# Mutating a minibinder against Altered inheritance of mitochondria protein 41

The target is Altered inheritance of mitochondria protein 41 from Geoglossaceae.

Target sequence, possibly a single domain: MLTPWFNAMRAKDTNRLSVLRSILTEVTNLSKTKSPINKDIQLLALLRKRTAAAKTAADEFKTHQRPDLADKEELQGKILEEYLGQVEVVSEAEIRKAVEDVVERLRSGGEKVDIGAVLENLLGERGELGAKPVDRGDVARVVKEIVHKRE

Starting binder: MDDDDFDELMDLLQEAIELMKRPGSRNELLFFFLRELVIELAKRPGSSKDFKKALKKVMKKVAKDEDGEDLARRLADILDEVEEPFKKKKKKK

The structures, and whether a mutation helps, harms or preserves binding, are computed rather than measured.

## Along the two binder helices

Design 1. In the starting binder, our first reference, Leu37 on helix 2 rests against target Leu20 and Leu24. What does L37N do?

Prediction: A large loss. The binder can no longer be placed reliably, probably because a polar amide is a poor partner for the target's leucines.

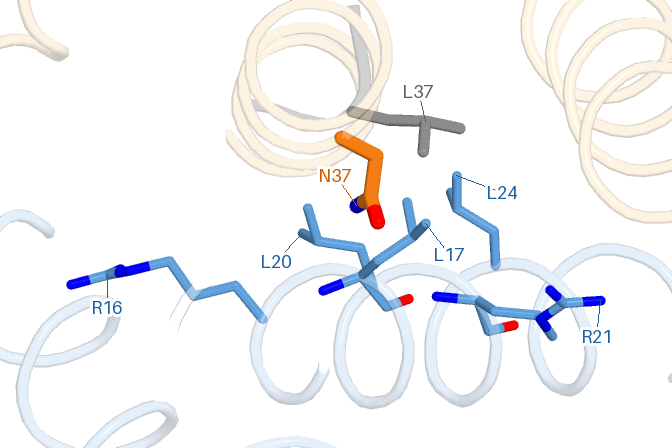
L37N overlaid on the reference pose near target Leu20 and Leu24, with the old side chain gray, the new one orange and target residues blue. In every panel, a dashed line is a polar contact in that particular model; the text goes by what most predictions agree on, which may be fewer bonds.

Design 2. Binder Glu15, on helix 1, hydrogen-bonds to target Thr28 and forms a salt bridge with Lys32. What happens when E15K reverses its charge?

Prediction: Essentially no change. Lys15 still touches Thr28 but makes neither polar interaction, suggesting that these bonds contribute little.

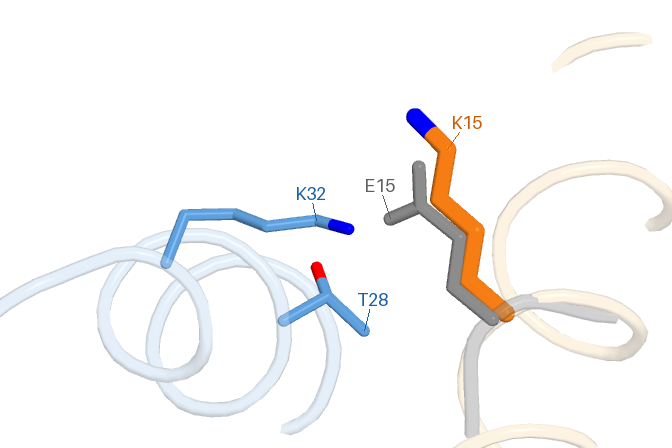
E15K beside target Thr28 and Lys32.

Design 3. Binder Phe33, on helix 2, sits among target Leu20, Ile23, Leu43, Leu47 and Tyr83. How does F33A fare?

Prediction: The loss is large, and no reliable pose emerges. A methyl group presumably leaves empty the hydrophobic space that the ring fills.

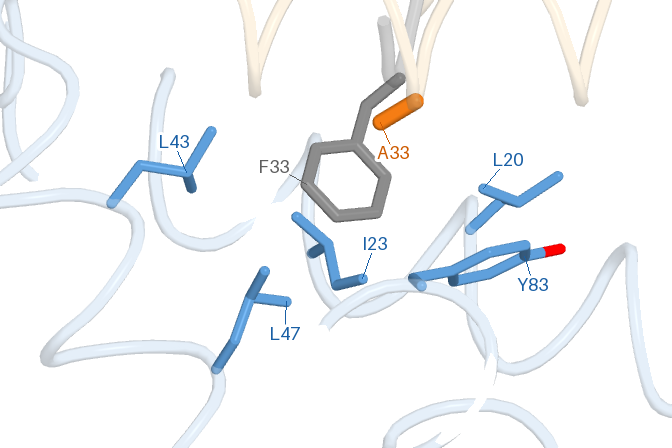
F33A among target Leu20, Ile23, Leu43, Leu47 and Tyr83.

Design 4. Binder Glu40, on helix 2, touches target Arg16 and Leu20 and lies near the similarly charged Asp13. What follows from E40N?

Prediction: Neither gain nor loss. Asn40 only grazes this patch, so any relief from repulsion may be offset by poorer packing.

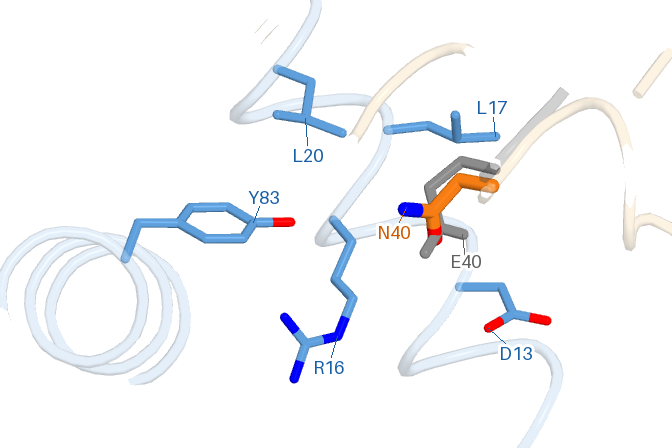
E40N near target Asp13, Arg16 and Leu20.

Design 5. On binder helix 2, Leu29 touches target Asp40, Leu43, Leu44, Leu47 and Val87, while Phe33 fills the neighboring hydrophobic site. What do L29W and F33I do together?

Prediction: They bring a loss. Trp29 keeps leucine's contacts, including a backbone hydrogen bond to Asp40, and adds target Val89. Ile33 touches target Leu20, Ile23 and Leu24 but misses Leu43, Leu47 and Tyr83. Its shorter reach is a plausible cause, though neither mutation is tested alone.

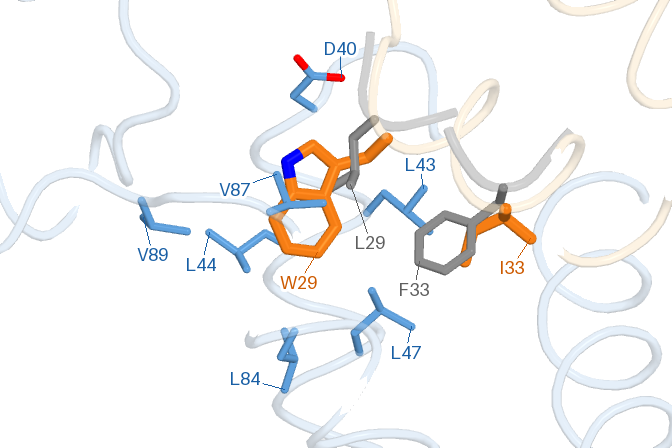
L29W and F33I with target Asp40, Leu43, Leu44, Leu47, Val87 and Val89.

## Around the turn between the helices

Design 6. Binder Pro23, at the end of helix 1, has no lasting target contact. What is the effect of P23N?

Prediction: A gain, making this design the reference. Asn23 meets target Asn38, and binder Leu12 reaches target Leu24, although binder Glu15 and Asn27 lose their hydrogen bonds to the target. Replacing the rigid proline may let the turn settle more favorably.

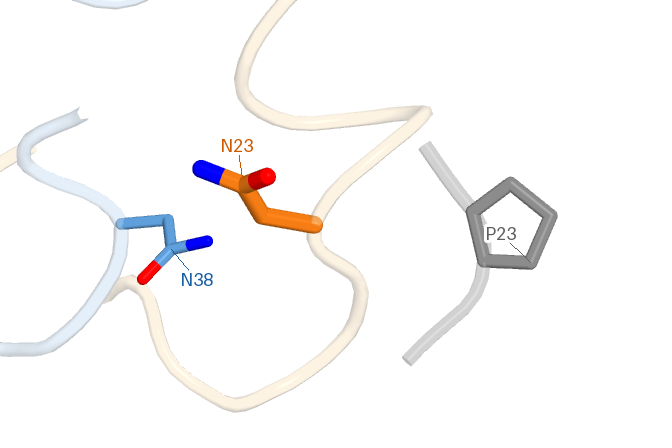
P23N beside target Asn38, with the old binder overlaid on the new pose.

Design 7. Binder Leu19, on helix 1, touches target Thr28 and Ser31; binder Phe32, on helix 2, lies against target Tyr83, Gln86 and Val87. What comes of L19T with F32Q?

Prediction: A large loss results. Thr19 hydrogen-bonds to Ser31 but leaves Thr28, and Gln32 finds no lasting partner. The new bond probably cannot repay the lost nonpolar packing, but each mutation's share is unknown.

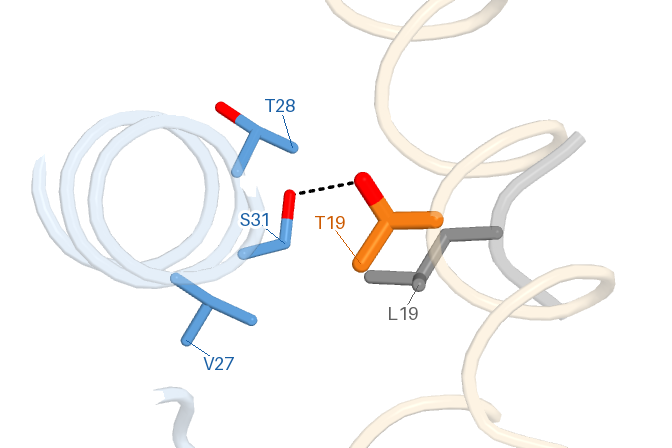
L19T beside target Val27, Thr28 and Ser31.

Design 8. What if F32P alone replaces the binder ring that lies against target Tyr83, Gln86 and Val87?

Prediction: A loss. Pro32 only brushes Gln86, and binder Leu41 and Arg44 part from target Leu17. Proline offers less surface and lacks a backbone NH, so both reduced packing and a disturbed helix could contribute.

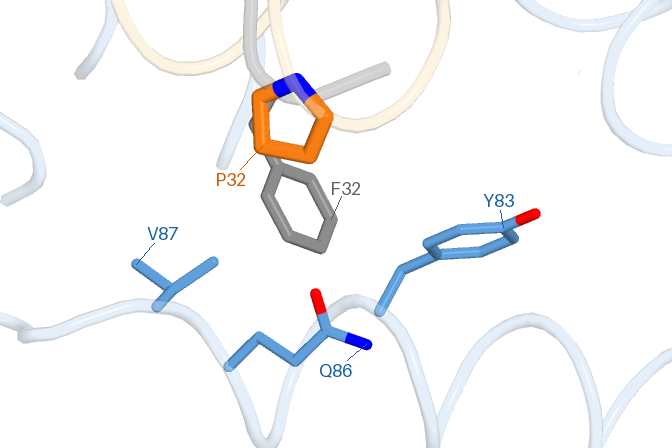
F32P near target Tyr83, Gln86 and Val87.

Design 9. Binder Arg26, in the turn, touches target Ala131, hydrogen-bonds to the Glu125 backbone and sits near positively charged Lys39. How does R26K fare with F32P, which again removes the ring beside target Tyr83?

Prediction: This too is a loss. Lys26 keeps Ala131 and bonds backbone to backbone with target Asp40, while Pro32 meets target Trp5 and Tyr83. Since F32P alone gives a loss, it is the likely cause here.

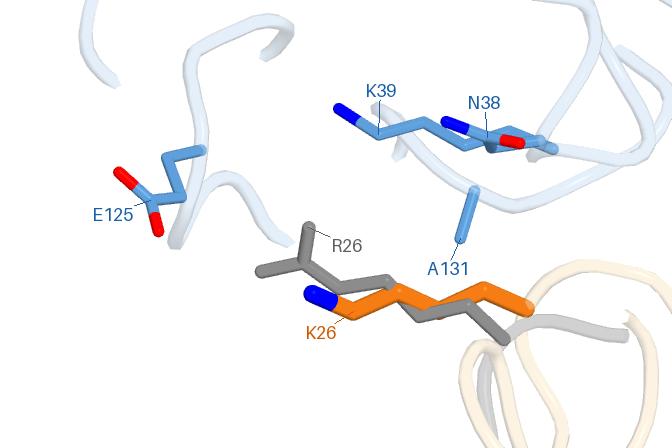
R26K with target Asn38, Lys39, Glu125 and Ala131.

## The helical faces and the chain ends

Design 10. Binder Glu36, on helix 2, touches target Leu20 and Tyr83; binder Pro45, in the following loop, has no regular target partner. What do E36D and P45V do?

Prediction: Little changes. Asp36 keeps both neighbors and hydrogen-bonds to Tyr83, while Val45 stays off the target. Binder Phe32 loses its contact with Tyr83, which may offset the new bond.

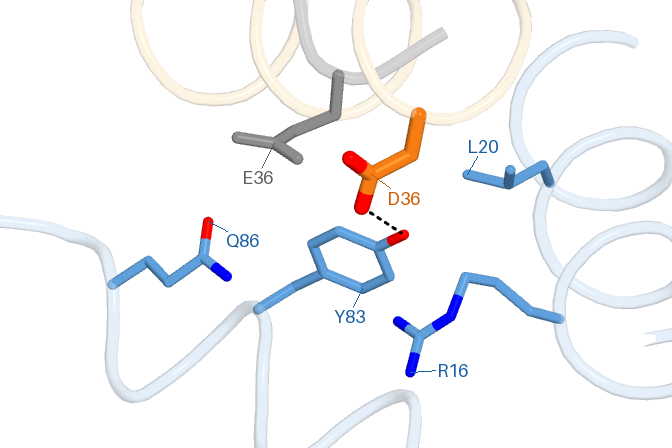
E36D near target Leu20 and Tyr83.

Design 11. Lys93, the binder's C-terminal residue, makes no sustained target contact. Does K93Q matter?

Prediction: No appreciable change. Gln93 also stays clear, so the charge here is probably unimportant to the interface.

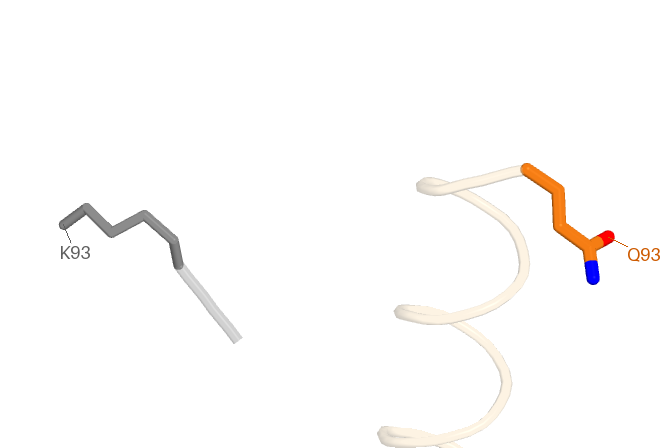
K93Q, with the old binder overlaid on the new pose and no target residue close enough to draw.

Design 12. Binder Leu12, on helix 1, contacts target Arg21, Leu24 and Thr25; binder Leu37 contacts target Leu20 and Leu24. How do L12F and L37M fare?

Prediction: The pair gives a loss. Phe12 retains only Thr25, whereas Met37 keeps both leucines and adds Arg21. The ring may fit poorly at position 12, but a cost from methionine cannot be excluded.

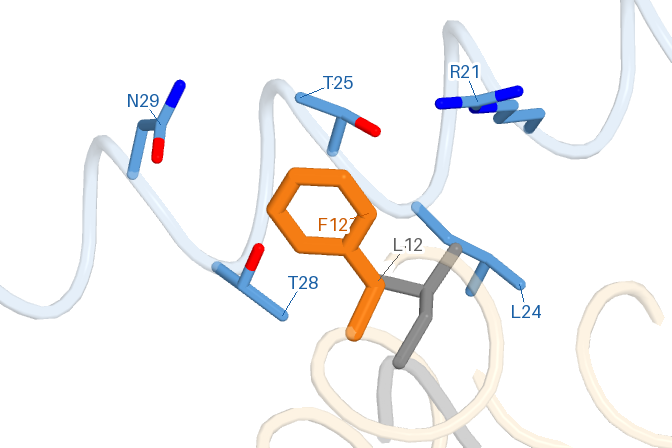
L12F near target Arg21, Leu24 and Thr25.

Design 13. Binder Arg22, on helix 1, grazes target Ser31, and binder Glu40 lies by target Asp13, Arg16 and Leu20. What results from R22T with E40R?

Prediction: The design stays level with the reference. Thr22 has no lasting contact. Arg40 forms a salt bridge with Asp13, touches target Leu17 and hydrogen-bonds to Tyr83, but repulsion from the adjacent Arg16 may cancel the benefit.

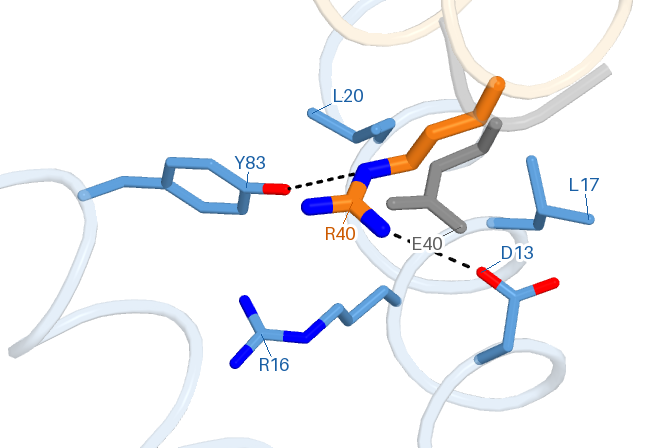
E40R with target Asp13, Arg16, Leu17 and Tyr83.

Design 14. Binder Leu30, early in helix 2, touches only target Val27 in the reference. What does L30A do?

Prediction: It causes a large loss. Ala30 merely skims target Leu24, Asp40 and Leu43. The lost contact hardly explains so much; leucine may also brace the binder's own helices.

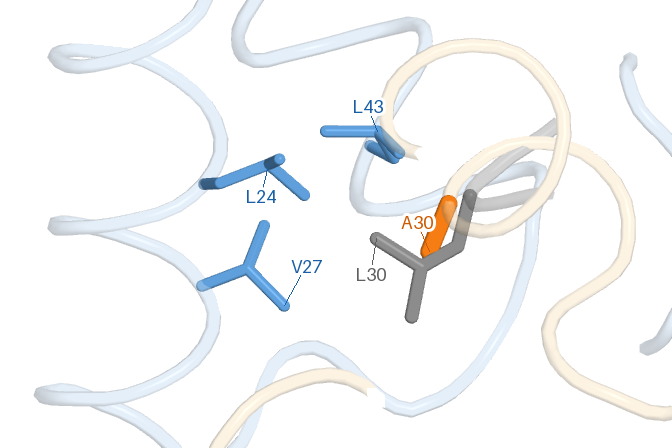
L30A near target Leu24, Val27 and Leu43.

Design 15. Binder Leu29 nestles among target Asp40, Leu43, Leu44, Leu47 and Val87, while binder Glu36 meets target Leu20 and Tyr83. What about L29I with E36S?

Prediction: No clear gain or loss. Ile29 keeps the backbone bond to Asp40 and trades Leu47 for target Pro133, and Ser36 retains both neighbors. Both positions appear to allow some variation.

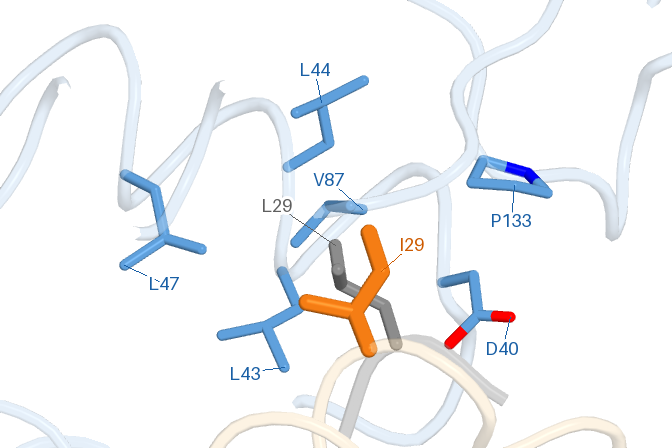
L29I among target Asp40, Leu43, Leu44, Leu47, Val87 and Pro133.

Design 16. Binder Glu40 touches target Arg16 and Leu20 near Asp13, while Lys43, at the end of binder helix 2, has no persistent target contact. What do E40L and K43R do?

Prediction: They yield a gain, and this design becomes the reference. Leu40 lies against target Asp13, Arg16 and Leu17, while Arg43 stays unengaged and binder Leu41 and Arg44 leave Leu17. Leucine plausibly supplies the packing that asparagine lacks, without the charge conflicts of glutamate or arginine, though K43R may also contribute.

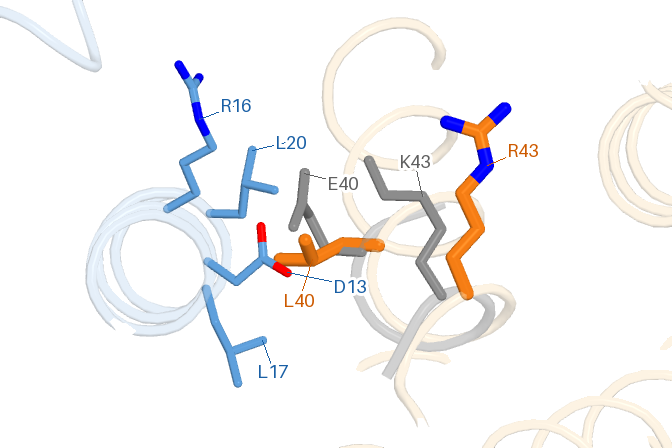
E40L and K43R with target Asp13, Arg16, Leu17 and Leu20.

Design 17. Asp2, in the binder's N-terminal loop, has no stable target partner. What is the effect of D2R?

Prediction: Much the same as the reference. Arg2 remains off the target, and new bonds between binder Arg26 and target Glu125 bring no evident gain.

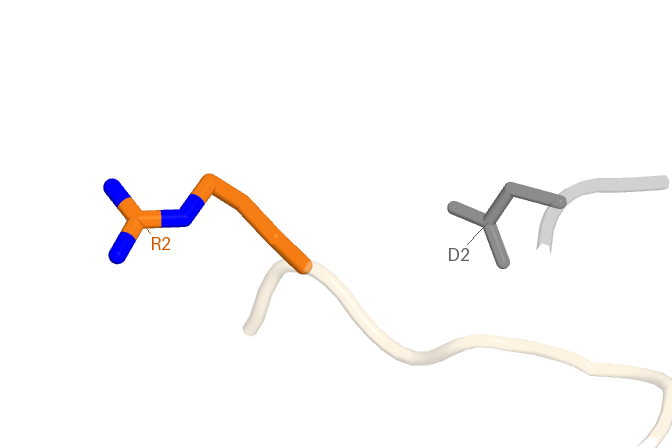
D2R, with the old binder overlaid on the new pose and no target residue near enough to show.

## The whole interface

The best design overall is design 16, which carries P23N, E40L and K43R for a predicted gain over the start.

Final binder: MDDDDFDELMDLLQEAIELMKRNGSRNELLFFFLRELVILLARRPGSSKDFKKALKKVMKKVAKDEDGEDLARRLADILDEVEEPFKKKKKKK

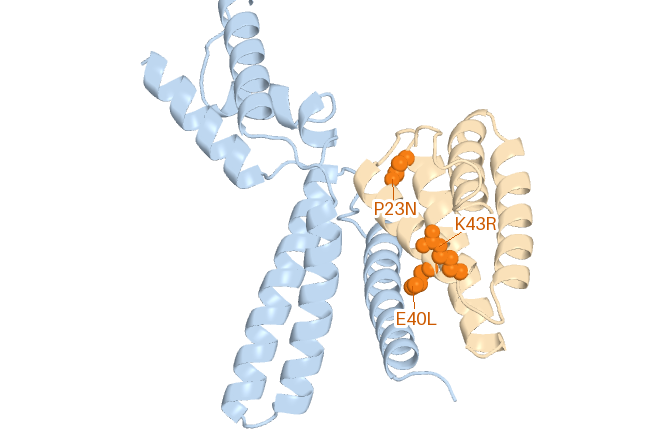
The final complex, with the target pale blue, the binder pale orange and the side chains of P23N, E40L and K43R as orange spheres.

The predictions favor a hydrophobic face on binder helix 2, set against the target surface around Leu20, Val27, Leu43, Leu47 and Tyr83. Binder Leu30, Phe33 and Leu37 have the strongest support, followed by Phe32, while position 29 accepts leucine or isoleucine. On helix 1, Leu12 and Leu19 seem worth keeping, though that evidence comes from paired mutations.

At the edges, the predictions favor asparagine at binder position 23 and, together with Arg43, an uncharged leucine at 40 beside the target's oppositely charged Asp13 and Arg16. Charge appears to matter little at binder positions 2, 15, 36 and 93. The changes to avoid are alanine at 30 or 33, a small polar residue at 37, proline at 32, and giving up nonpolar packing in exchange for a hydrogen bond.